Minibinder design against bacterial holo-[acyl-carrier-protein] synthase

A tyrosine flanked by nonpolar side chains and lysines marks this largely helical site on bacterial holo-[acyl-carrier-protein] synthase, the target of a 94-residue minibinder. All structures and binding effects described here are computed, and none is measured.

Target sequence: MIRTGTDIVEVNRVRKIIKSYGNKFLSKIFTKAEIVYCNSQRDPAVHFAGKFSAKESIKKALSKEFRISSLKFNKLSILNDDNGRPYLDTNLFPISNLDISISHTKTHAISVAILSNA

Starting binder sequence: QFDDELKKDIRENFGFKADDNIEDAIEKFFDFYDKYEEIASDEEFPYLIEYALESIAKFLRKNADKEEKEEVIFIFSIFLDRELLSLFKKYLYQ

That tyrosine is target Y21, and binder E23, I26, E71 and I75 start out against it. On binder helix 4, F74, I75, I78 and F79 cover a nonpolar patch formed by target I17, F25, I29, F52 and F73. On helix 2, E27, D34 and E37 form salt bridges with the target's K24, K28 and K72. Each candidate is made from and compared with the current lead, initially this design.

F74Y leaves predicted binding about the same. The ring, on helix 4, stays against target R13 and I17 but loses F52 on gaining a hydroxyl. The starting design remains the current lead.

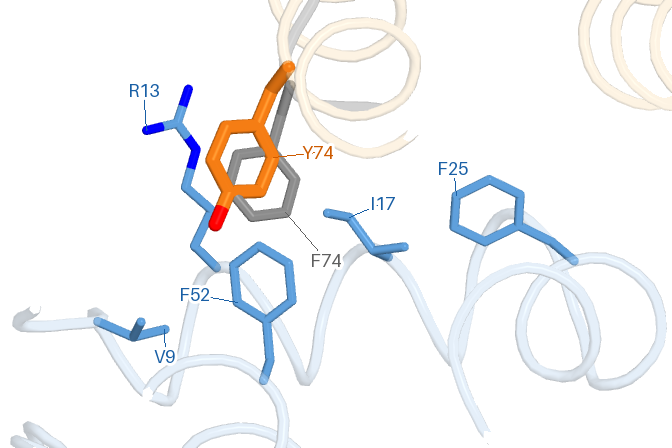
Binder F74Y near target R13, I17 and F52, with the old side chain gray, the new one orange and target residues blue. In every panel, a dashed line is a polar contact in that particular model; the description keeps to bonds found in a majority of the models.

E68M/F74Q is predicted to impair binding and is dropped. The model cannot place this binder reliably, so its contacts are unknown. Binder E68 only grazes target Y21, making the loss of the ring against target R13, I17 and F52 the likelier cause.

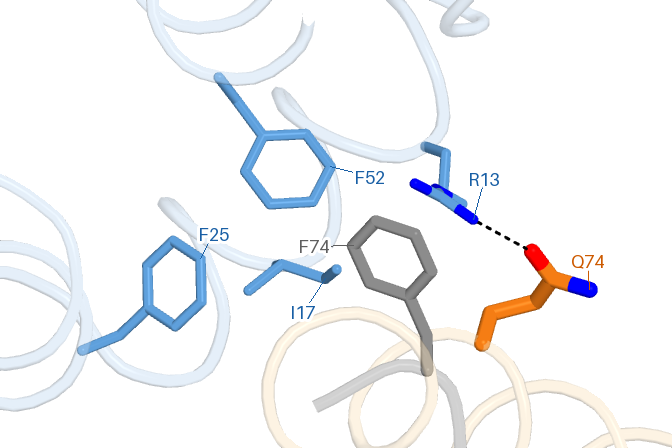
Binder F74Q with target R13, I17, F25 and F52.

I26V/F79L is expected to be a stronger binder and becomes the current lead. V26 on helix 2 still meets target Y21, while L79 on helix 4 keeps target K28 and gives up I29. Binder I78 gains target F25, so smaller side chains may let the helices settle differently, though neither substitution is tested alone.

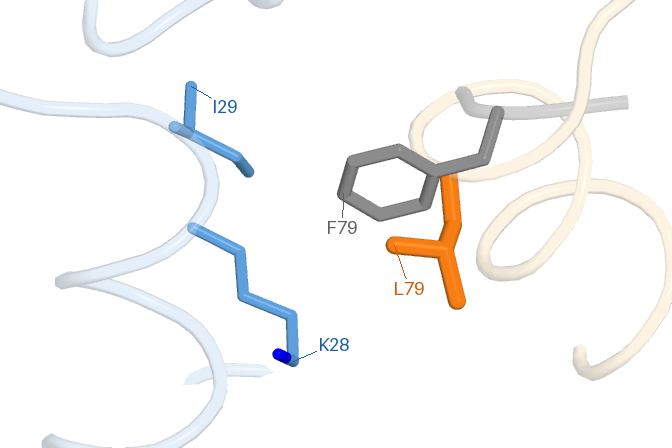
Binder F79L with target K28 and I29.

With E27T/F74Y the modelled interface improves, and both are kept. T27 on helix 2 rests against target K24 as the glutamate does, and Y74 again loses target F52. The earlier neutral result for F74Y hints that T27 matters, but the contacts do not explain the gain.

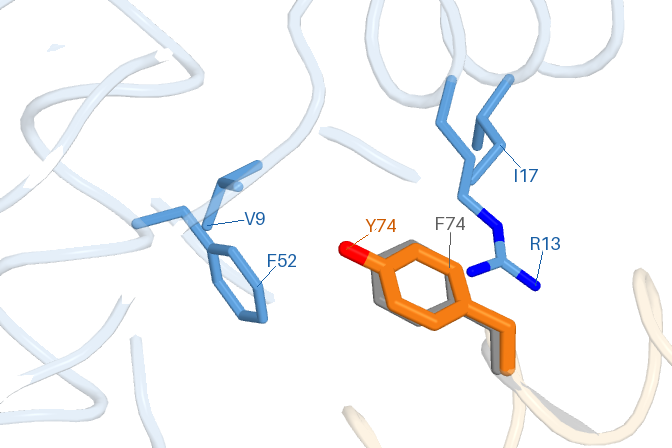
Binder F74Y with target V9, R13, I17 and F52.

I75R/L79I is predicted to bind far more weakly and is discarded. No dependable complex emerges. In the current lead, I75 lies against target I17 and Y21, where a charged arginine would probably fit poorly, although the altered branching at binder position 79 could also contribute.

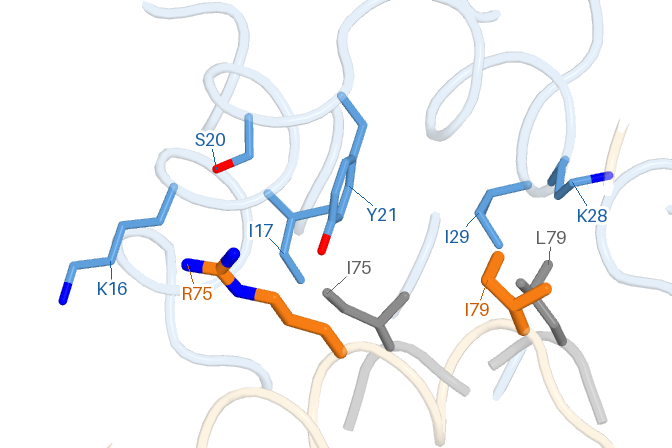
Binder I75R/L79I with target I17, Y21, K28 and I29.

E37Q/L79E is inferior by the score and is set aside. Neutral Q37 on helix 2 loses the salt bridge to target K72, which E79 takes up instead of packing against target K28. Binder T27 also leaves target K24, and binder F30 leaves target Y21. The relocated charge pair apparently cannot make up for the lost packing.

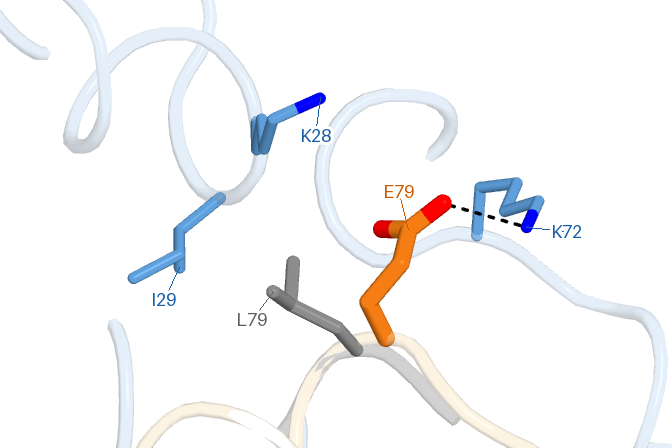
Binder L79E with target K28, I29 and K72.

Under E23L/F30Y/L79N the modelled interface deteriorates sharply, so the current lead stands. The binder's placement becomes uncertain. Leucine lacks the polar group with which binder E23 can hydrogen-bond to target S20, while the other substitutions add polarity where the binder presses on target Y21, K24 and K28. Any of them could be responsible.

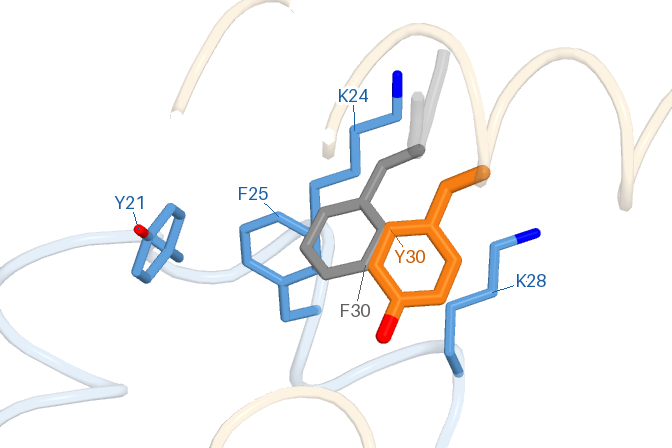
Binder F30Y with target Y21, K24, F25 and K28.

I22V/Y74F is about level by the score and is not adopted. Binder loop position 22 only brushes target Y21 either way. F74 regains target F52 without evident benefit, suggesting that either aromatic ring serves.

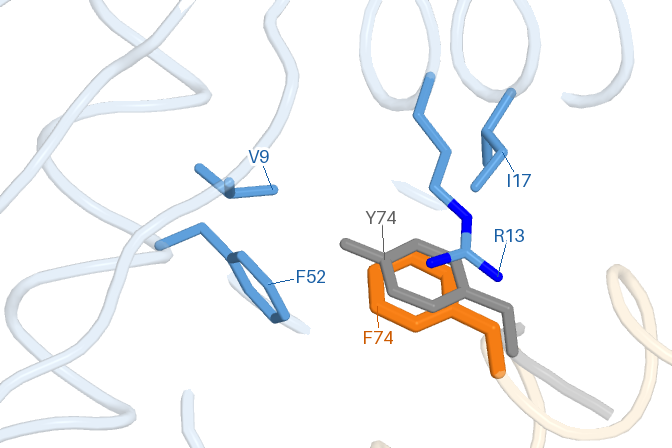
Binder Y74F with target V9, R13, I17 and F52.

I78M is predicted to improve binding and is carried forward. This helix 4 residue keeps target F25 and F52 while exchanging I29 and F73 for I17. The gain belongs to methionine alone, whose flexible, unbranched chain plausibly fits better among the aromatic rings.

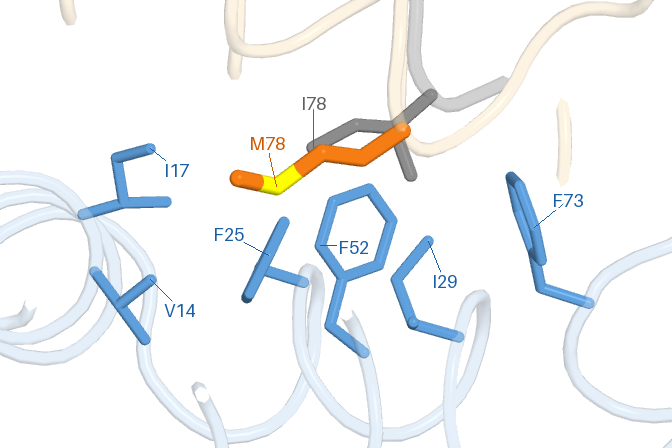
Binder I78M with target I17, F25, I29, F52 and F73.

E23D/F30V/R82H is expected to be a weaker binder and is dropped. On helix 2, F30 spans target Y21, K24, F25 and K28, whereas V30 reaches only F25. Binder D23 hydrogen-bonds to target Y21, and the backbone of binder H82 to that of target S69, but these additions seem not to replace the ring's broad coverage.

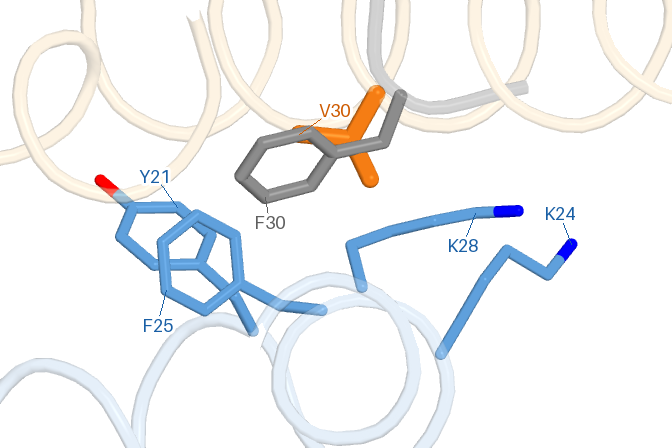
Binder F30V with target Y21, K24, F25 and K28.

D34Y/L79Y/R82T is predicted to impair binding severely and is rejected. The model finds no convincing arrangement. Binder R82 has no lasting target contact, but D34 and L79 both engage target K28, so the tyrosines remove a salt bridge and may crowd that lysine.

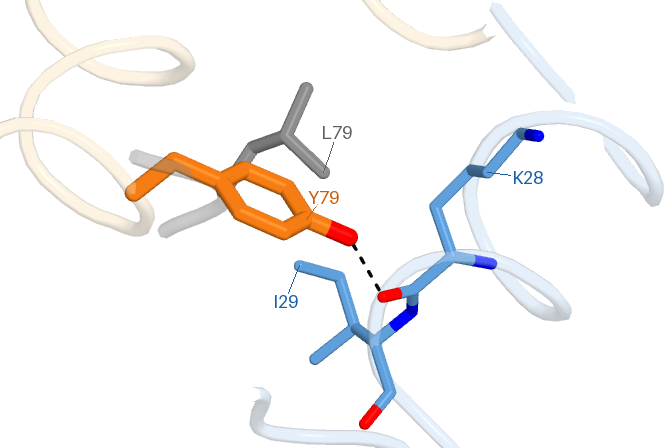
Binder L79Y with target K28 and I29.

D24E/Y33S/I75Q is predicted to bind more weakly and is not kept. Binder position 24 stays off the interface, and S33 on helix 2 loses the tyrosine's contact with target K28. Q75 still lies against target I17 and Y21, but its polar amide may suit that surface less well than a hydrocarbon chain.

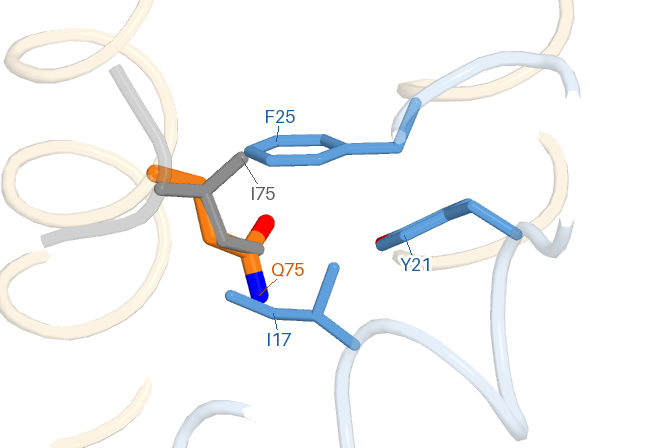
Binder I75Q with target I17, Y21 and F25.

D34A/M78I is far inferior by the score, leaving the current lead in place. A34 cannot form the salt bridge to target K28, and binder F30 loses that lysine too. I78 returns to its earlier contacts. Since the drop is larger than the gain from I78M, the loss of D34 probably adds a cost of its own.

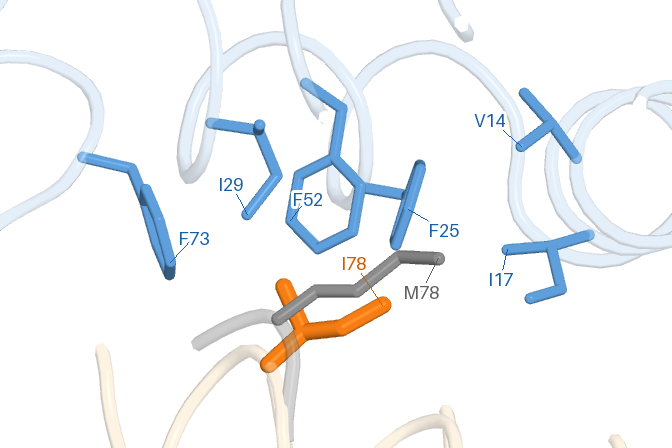
Binder M78I with target I17, F25, I29, F52 and F73.

I22V/Y33S/I75M is predicted to bind more tightly and becomes the current lead. M75 keeps target I17 and Y21 and adds F25, while binder V22 and S33 make only glancing contact. Binder L79 gains target F25 and I29, as it also does in D24E/Y33S/I75Q. The contrast between these candidates points to methionine at 75, without isolating it.

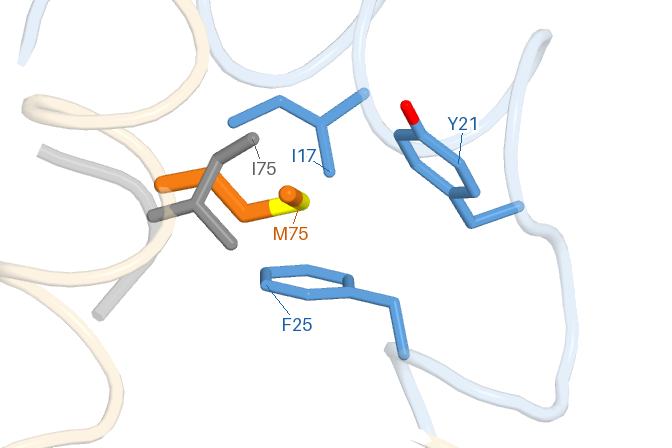
Binder I75M with target I17, Y21 and F25.

E23K/P46D makes little difference to predicted binding and is not retained. K23 merely skims target S20 and Y21, D46 on helix 3 has no stable target contact, and binder E37 loses its salt bridge to target K72. These peripheral contacts appear to count for little.

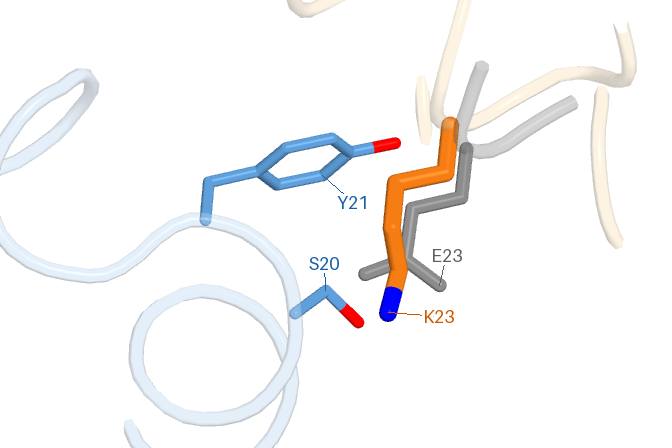
Binder E23K with target S20 and Y21.

V22M/V26Y/M78V is expected to be a much weaker binder and is discarded. Without a trustworthy complex, the cause is conjecture. Binder Y26 may be too bulky beside target Y21, and V78 too short to fill the space by target F25, I29 and F52.

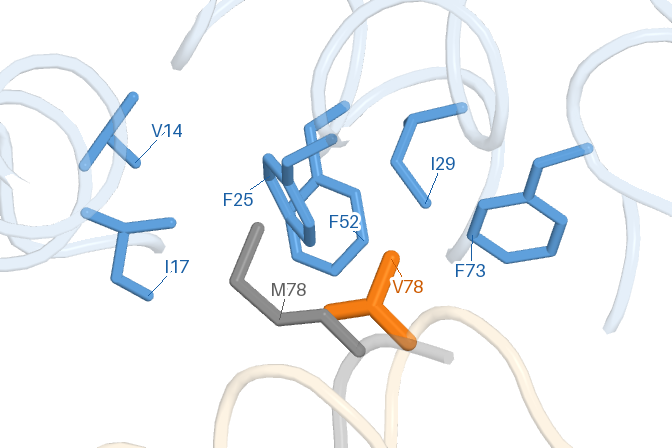
Binder M78V with target F25, I29 and F52.

With I56L/E71D the modelled interface is about as good as before, and the current lead stays. Binder position 56 on helix 3 remains out of contact. On helix 4, the shorter D71 pairs with target K16 instead of R13, apparently an even trade, and binder E37 again loses target K72.

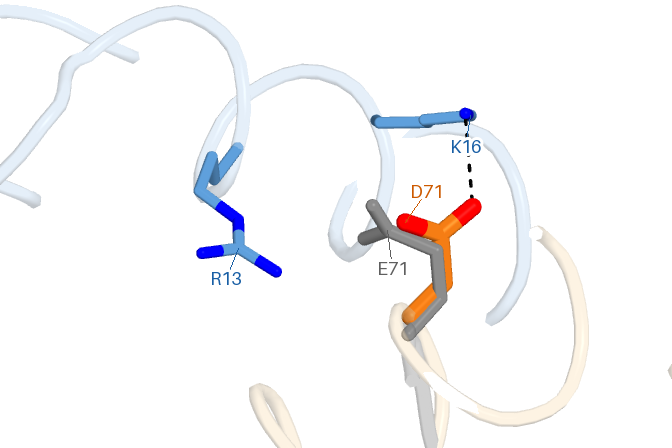
Binder E71D with target R13 and K16.

The best design overall carries I22V/I26V/E27T/Y33S/F74Y/I75M/I78M/F79L. Its complex is modelled with confidence, and it is predicted to bind far more tightly than the starting design.

Final binder sequence: QFDDELKKDIRENFGFKADDNVEDAVTKFFDFSDKYEEIASDEEFPYLIEYALESIAKFLRKNADKEEKEEVIYMFSMLLDRELLSLFKKYLYQ

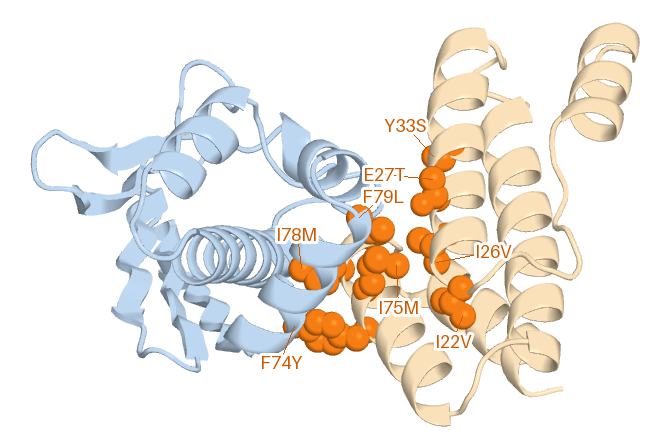
The final complex, with the target pale blue, the binder pale orange and side chains that differ from the start as orange spheres.

The predictions favor a binder that covers target I17, Y21, F25, I29 and F52 with adaptable nonpolar side chains: methionine at 75 and 78 and leucine at 79, beside either phenylalanine or tyrosine at 74. On helix 2, they favor a small nonpolar residue at 26 against target Y21, the broad ring of binder F30, and an acid at 34 paired with target K28. Binder positions 23 and 71 appear more tolerant.

The things to avoid, inferred mostly from combined substitutions, are polar or charged side chains at binder positions 75 and 79, loss of the ring at 30 or 74, bulky rings at 26 or 79, a short side chain at 78, and removal of the acid at 34.